Engineer: The binder covers a largely hydrophobic helical face of its target, plus neighbouring loops and strands, with charged residues around the rim. The target is a protein adenylyltransferase from Methanomicrobiaceae, or possibly one domain of it.

The target sequence is MKQVDPTKAILTKEEVISILKKEMPYLKEHFNVSEIALFGSYARDEADIKSDIDILVTYSKTPGMISFMKLENYLTDLFGVKVDLVLKNALRPNIGKSVLNEAMYA

The starting binder is SDAEVLREAARQGGEHRVSDELAEVLMRFLERPAVYQRVFAAQGFELVPVPDDRPRLFRIKDGDKTYLGEVNYDRKTIRIERLEQ

Backbone model:
């Protein structure tokens, strides 16, 4: 019987940010990312095993629709956790304030 | 480009096969319309979800032309018809 690892660690917000910082040259070069931040349950230290990683992104050049989806997929593969990617300039005013208040920029 | 594929399909009308990636991004738009709507708008499209009796439906506005689209992810197709303005 293969052993399931019940102790698979949830990434900490510090680990997520560290990984994003290391990736920034690649993200800037290949995805035109200018700013990237963590928000949501991971940024609040409230993530559980089911939590998606919420990432806020600003682009230096307008992304194509598939390019945006590919960045979301790339980050999901990078973290091994589903990433919900959000454009900073798409935030609605009432929701955007809470997101911006908790955002941790890499 | 993906925008040109959608414009051409809308111009022709009817059912069109699309790439896996285009079908997938349309499904993501339907699941998270606020986020992806802004991404589509940057390509010159105003995609608008249709109220949810038919959750695979969307409107495409391209200049003064309006279309109704439906994505079938399993078949990797879209069906598009032009709406009168």
């Amino acid at each position: 019987m293969k052993q399931v690892d019940p102790t698979k660690a949830i990434l900490t917000k510090e680990e997520v940010i560290s990984i994003l910082k290391k990736e920034m040259p690649y993200l800037k070069e290949h995805f035109n990312v200018s700013e990237i931040a963590l928000f949501g349950s991971y940024a609040r230290d409230e993530a559980d095993i089911k939590s998606d990683i919420d990432i806020l992104v600003t682009y230096s050049k307008t992304p194509g629709m598939i390019s945006f989806m590919k960045l979301e997929n790339y980050l999901t593969d990078l973290f091994g956790v589903k990433v919900d990617l959000v454009l900073k300039n798409a935030l609605r005013p009432n929701i955007g304030k809470s997101v911006l208040n908790e955002a941790m920029y890499a | 480009s993906d925008a040109e594929v959608l414009r051409e399909a809308a111009r022709q009308g009817g059912e069109h096969r699309v790439s896996d990636e285009l079908a997938e991004v349309l499904m993501r738009f339907l699941e998270r319309p606020a986020v992806y709507q802004r991404v589509f708008a940057a390509q010159g499209f105003e995609l608008v979800p249709v109220p949810d009796d038919r959750p695979r439906l969307f409107r495409i506005k391209d200049g003064d032309k309006t279309y109704l689209g439906e994505v079938n992810y399993d078949r990797k197709t879209i069906r598009i018809e032009r709406l009168e303005q």

Analyst: All structures and binding effects here come from computation, not measurement. Each round's replacements are made in the binder and compared with the parent, the best design so far.

Engineer: Round one is E21R. E21, in the binder's second helix, rests on target I66 and forms a salt bridge with K70. Is that positive, negative or null for affinity?

Analyst: Strongly negative, the prediction says, with no reliable binding pose. Arginine probably turns attraction to target K70 into repulsion.

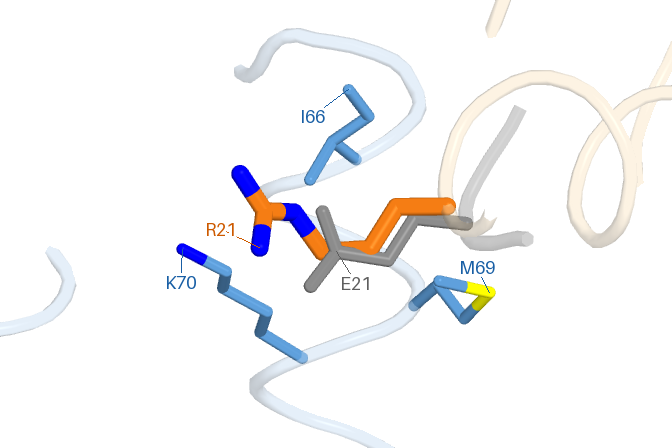
E21R near target I66, M69 and K70, with the old side chain gray, the new one orange and target residues blue. In every panel, a dashed line is a polar contact in that particular model; the discussion ignores those that don't recur across predictions.

Engineer: Next is R28K/Y36E/R38K. Binder R28 touches target M69, pairs with E72 and hydrogen-bonds to N73. In the third helix, Y36 lies on target F68 and hydrogen-bonds to E72, while R38 meets A90. What happens to affinity?

Analyst: Predicted affinity falls sharply, and placement becomes uncertain. Glutamate beside target E72 is a plausible cause, but the replacements can't be separated.

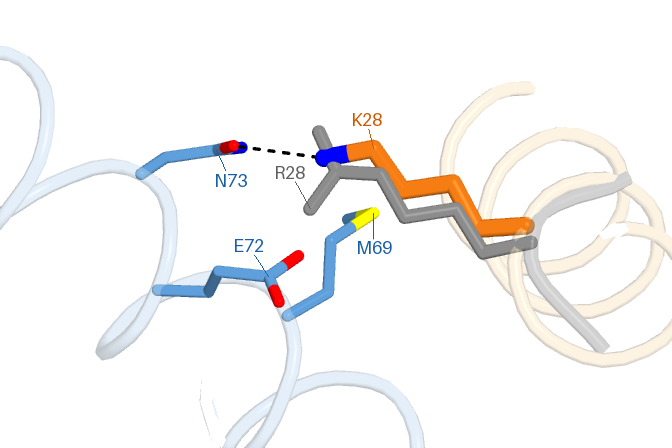
R28K beside target M69, E72 and N73.

Engineer: Would Y36F alone, at that contact with target F68 and E72, bind weaker or stronger?

Analyst: Weaker, the model suggests, and without a dependable pose. The ring remains but the hydroxyl goes, so the hydrogen bond to target E72 probably matters.

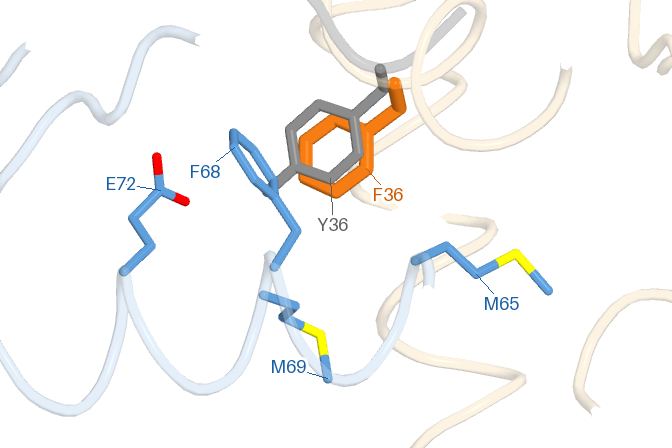
Y36F among target M65, F68, M69 and E72.

Engineer: Consider E24M/R32Q/V39A. Binder E24 touches target M69. R32, in a loop, pairs with target E72, touches D84 and hydrogen-bonds to the L85 backbone. V39 sits against target M65, F68 and L87. Does the grip tighten or loosen?

Analyst: It is predicted to loosen greatly, leaving no trustworthy pose. Losing arginine's charge or valine's hydrophobic bulk could each contribute.

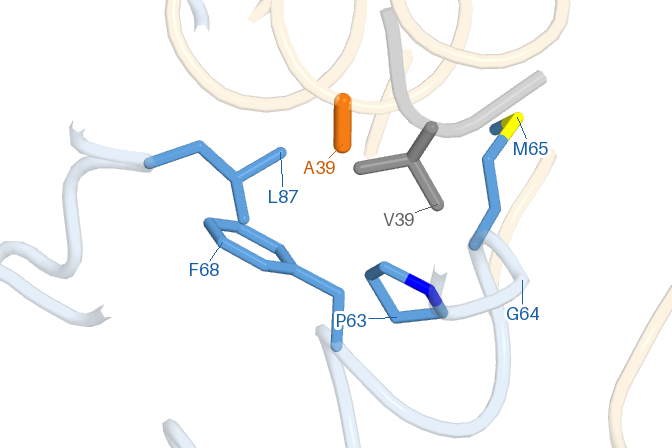
V39A with target M65, F68 and L87.

Engineer: How do you rate L22Q/E24K/V25L, all in the second helix? L22 grazes target M65 and I66, E24 meets M69, and V25 contacts M65, I66 and M69.

Analyst: Very negative in the prediction, with no settled placement. Leucine might crowd the space valine fits, though the polarity and charge changes are also suspects.

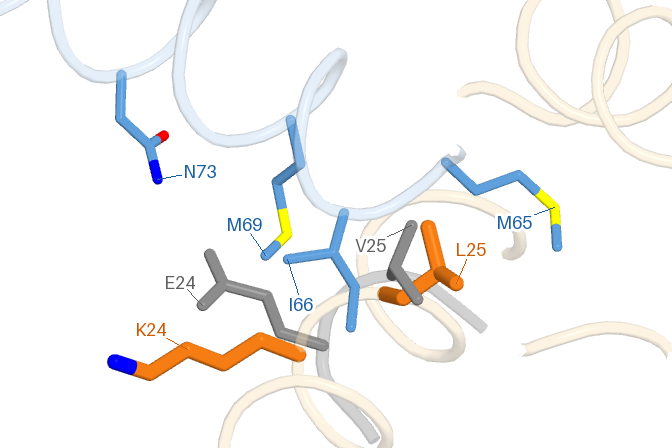
V25L and E24K facing target M65, I66, M69 and N73.

Engineer: What does A3F/E21D/Y36N do to affinity? A3, in the first helix, only brushes target M65. E21 holds target I66 and K70, and Y36 holds F68 and E72.

Analyst: Computed affinity falls, and the binder shifts. F3 settles on target M65 and D21 keeps the salt bridge, but N36 hardly reaches F68. Binder R32 loses target D84 and L85, and V35 loses F68. Removing the tyrosine may drive this, though it isn't isolated.

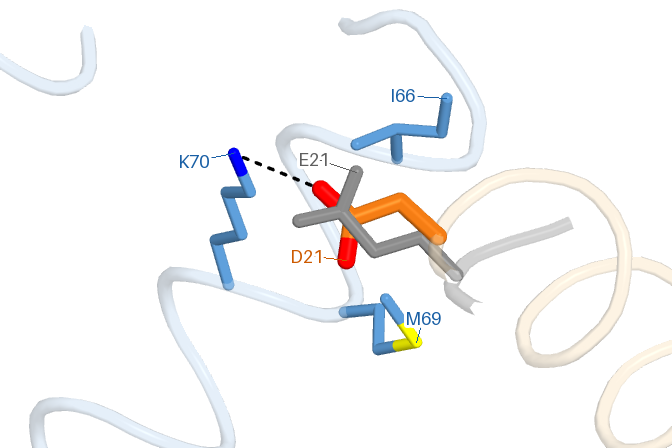
E21D near target I66, M69 and K70.

Engineer: Take E24P/R28L/F40Y. Binder E24 and R28 share target M69, R28 also engages E72 and N73, and F40 touches M65. Weaker or stronger?

Analyst: Much weaker is the prediction, and no convincing pose emerges. Proline may disrupt the second helix, and leucine cannot make arginine's polar bonds.

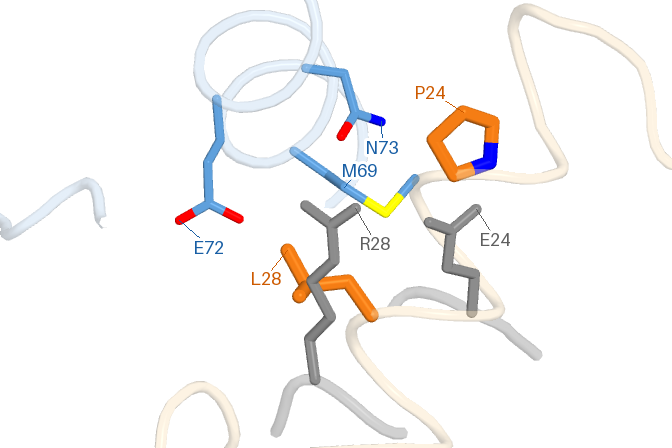
R28L and E24P beside target M69, E72 and N73.

Engineer: Would E21S/Y36V/A42N tighten or loosen the grip? E21 and Y36 have their starting partners, and A42, in the third helix, skims target T62.

Analyst: Loosen it considerably, by the model, which can't place this variant reliably. Serine and valine probably fall short of target K70 and E72, respectively.

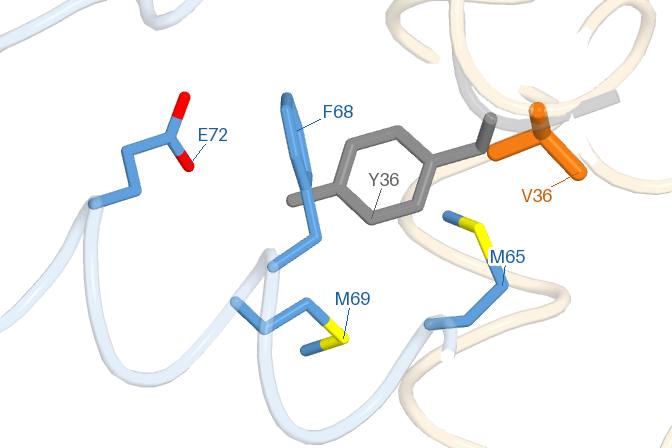
Y36V among target M65, F68, M69 and E72.

Engineer: Rate R38W, at the binder's contact with target A90.

Analyst: Null, as predicted. Tryptophan also rests on target A90, and binder Y36 gains M69. That position seems not to need arginine. The starting design remains the parent.

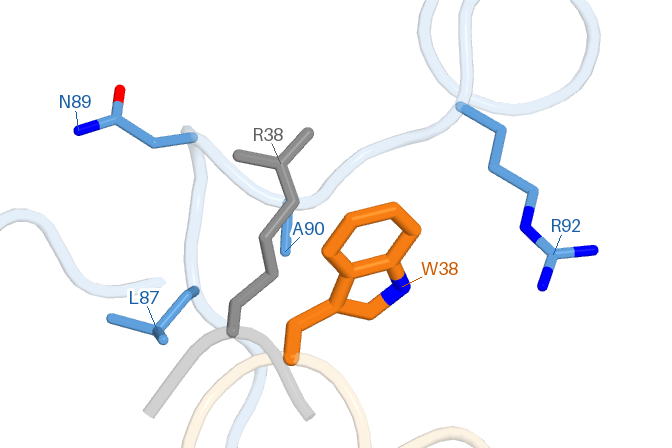
R38W near target L87, A90 and R92.

Engineer: What happens with D2E/Q12E/V25A? D2, in the first helix, touches target M65 and I66. Q12 has no lasting contact, and V25 meets target M65, I66 and M69.

Analyst: Predicted affinity holds steady. E2 adds target G64 and hydrogen-bonds to the M65 and I66 backbone, A25 keeps only M65, and E12 stays clear. Binder Y36 gains target M65 as V39 loses it. Gains and losses may cancel, and nothing is kept.

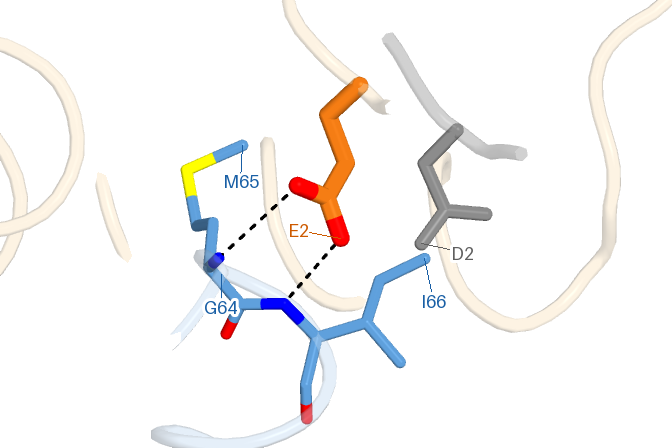
D2E beside target G64, M65 and I66.

Engineer: Is R28I/V35L/Y36M weaker or stronger? Binder R28 engages target M69, E72 and N73, V35 leans on F68, and Y36 meets F68 and E72.

Analyst: Far weaker, by prediction, with the pose in doubt. Neither isoleucine nor methionine supplies the polar bonds to target E72, so extra hydrophobicity seems a poor trade here.

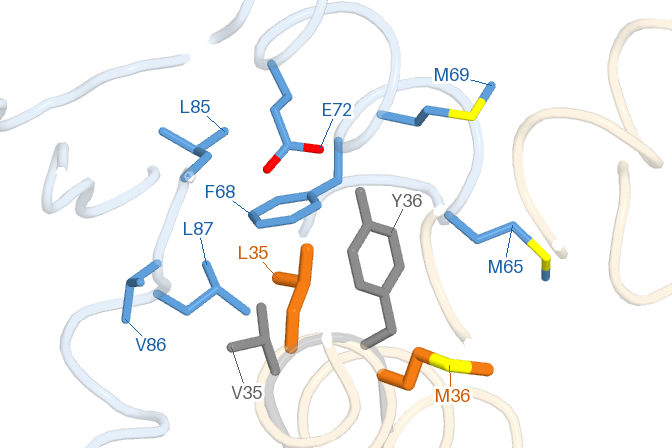
V35L and Y36M, laid onto the parent's pose, near target F68, M69, E72 and L87.

Engineer: Q43, in the third helix, hydrogen-bonds to the target's P63 backbone and touches G64. Would Q43N tighten or loosen the grip?

Analyst: Tighten it greatly, the model predicts. Asparagine keeps those contacts and adds target M65. Binder Y36 gains target M69, although E21 loses its salt bridge. The shorter amide may let the helix sit closer. This becomes the parent.

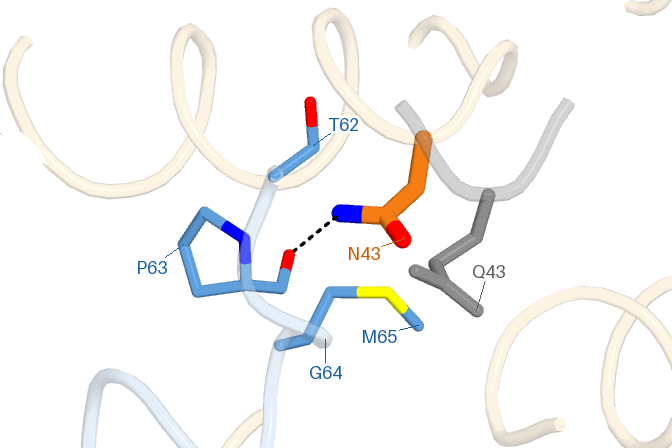
Q43N against target P63, G64 and M65.

Engineer: How do you rate E21W? In this parent, E21 just rests on target I66.

Analyst: Strongly negative, as computed. Tryptophan spreads over target I66, M69 and K70, so the contacts don't explain the loss. This rim position may prefer a smaller, acidic side chain.

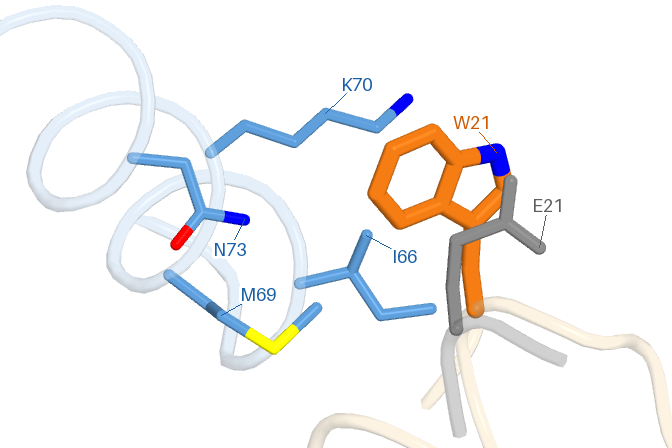
E21W with target I66, M69, K70 and N73.

Engineer: What does D2Q do? D2 now touches target M65 and I66 and hydrogen-bonds to the I66 backbone.

Analyst: Modelled affinity falls. Glutamine keeps only a touch on target I66, and binder Y36 loses M69, though E21 regains its salt bridge. A carboxylate probably suits the exposed backbone NH groups where the target helix begins.

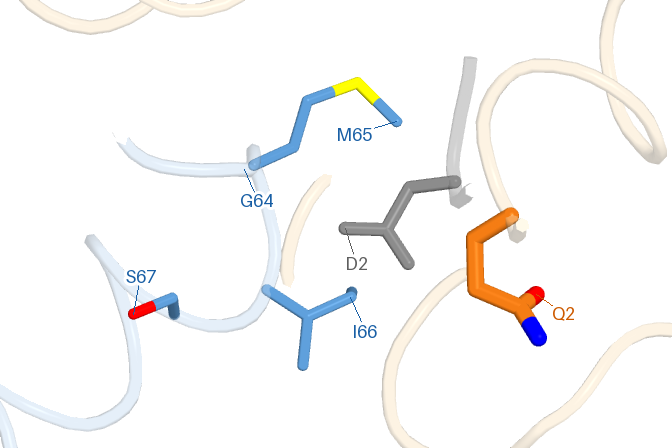
D2Q near target G64, M65, I66 and S67.

Engineer: Next is R38P/A42L/E84S. Binder R38 now hydrogen-bonds to the target's A90 backbone and touches A90 and the like-charged R92. A42 skims target T62, and binder E84, in a loop, has no lasting contact. Weaker or stronger?

Analyst: Stronger, the prediction indicates. P38 keeps target A90, L42 reaches P63 and L87, and S84 stays clear. Binder R32 loses some packing against target D84. Added hydrophobic contact and relief of repulsion could both help, but neither is isolated. All three replacements enter the parent.

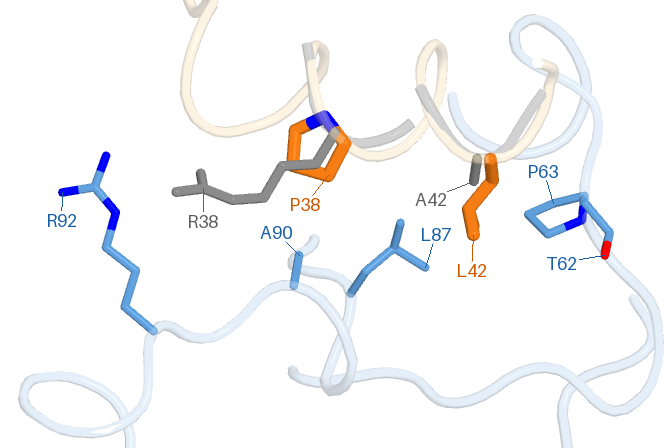
R38P and A42L with target T62, P63, L87, A90 and R92.

Engineer: Does E21P/R32K/Y36K tighten or loosen the grip? Binder E21 touches target I66. R32 pairs with target E72 and D84, close to K82, and Y36 lies against F68, M69 and E72, hydrogen-bonding to the last.

Analyst: The predicted grip loosens drastically, with no credible pose. Lysine may mimic neither arginine's broad head nor tyrosine's ring, and proline may strain the helix.

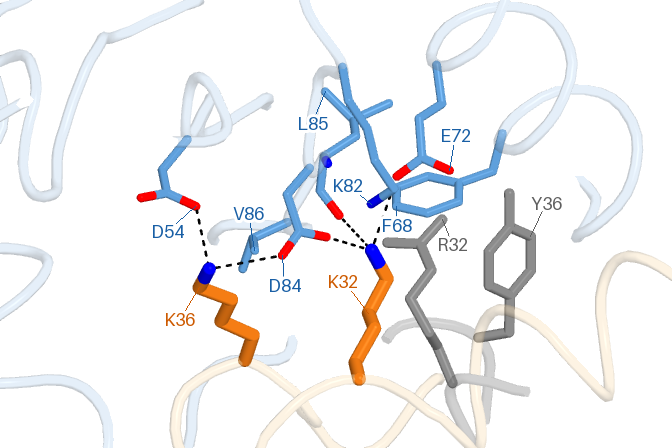
R32K and Y36K near target F68, E72, K82 and D84.

Engineer: Rate E21D/L22F/G63D. E21 rests on target I66, L22 brushes it, and binder G63, in a loop, makes no steady contact.

Analyst: Null, by the prediction. D21 keeps target I66, adds M69 and pairs with K70. F22 lies against target I66, while D63 stays clear. The contacts don't explain the lack of gain, and the parent stands.

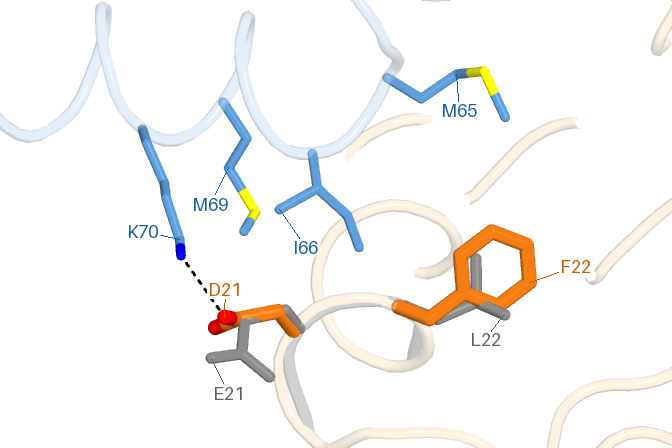
E21D and L22F beside target M65, I66, M69 and K70.

Engineer: What happens with L22F alone, where leucine scarcely reaches target I66?

Analyst: Expected affinity holds steady. The ring makes fuller contact with target I66, apparently to little benefit, so it isn't kept.

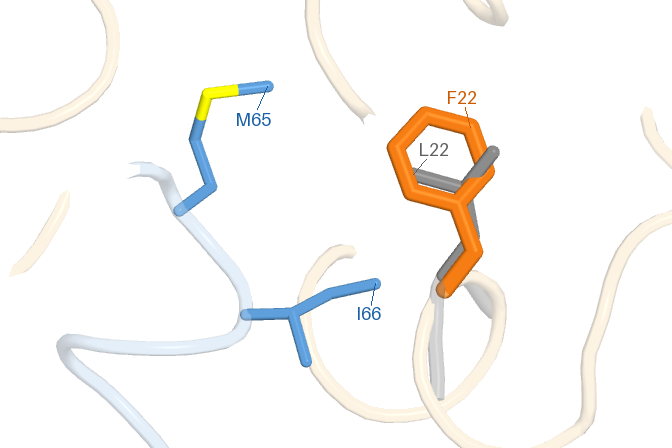
L22F next to target M65 and I66.

Engineer: Which design comes out best overall?

Analyst: The one carrying R38P/A42L/Q43N/E84S, predicted to bind far better than the start, with a confidently modelled interface.

Its sequence is SDAEVLREAARQGGEHRVSDELAEVLMRFLERPAVYQPVFALNGFELVPVPDDRPRLFRIKDGDKTYLGEVNYDRKTIRIERLSQ

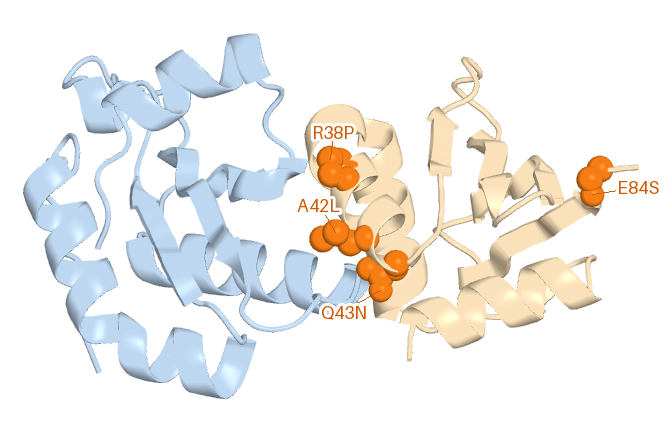
The final complex, with the target pale blue, the binder pale orange and side chains differing from the start as orange spheres.

Engineer: What does this target want from a binder?

Analyst: The predictions favor hydrophobic cover over target M65, I66, F68, M69 and L87, supplied by binder V25, V35, V39, F40 and L42. They favor polar partners for target E72: tyrosine at binder position 36, whose hydroxyl appears important, and arginines at 28 and 32, though those change only in combinations.

Where the target helix begins, they favor backbone hydrogen bonds from an acid at binder position 2 and asparagine at 43, the clearest single gain. Position 21 tolerates either acid, although its salt bridge seems dispensable, and 22 and 38 have some latitude.

They argue against arginine or tryptophan at binder position 21, glutamine at 2, and stripping target E72 of its partners. More contact alone doesn't ensure better predicted binding.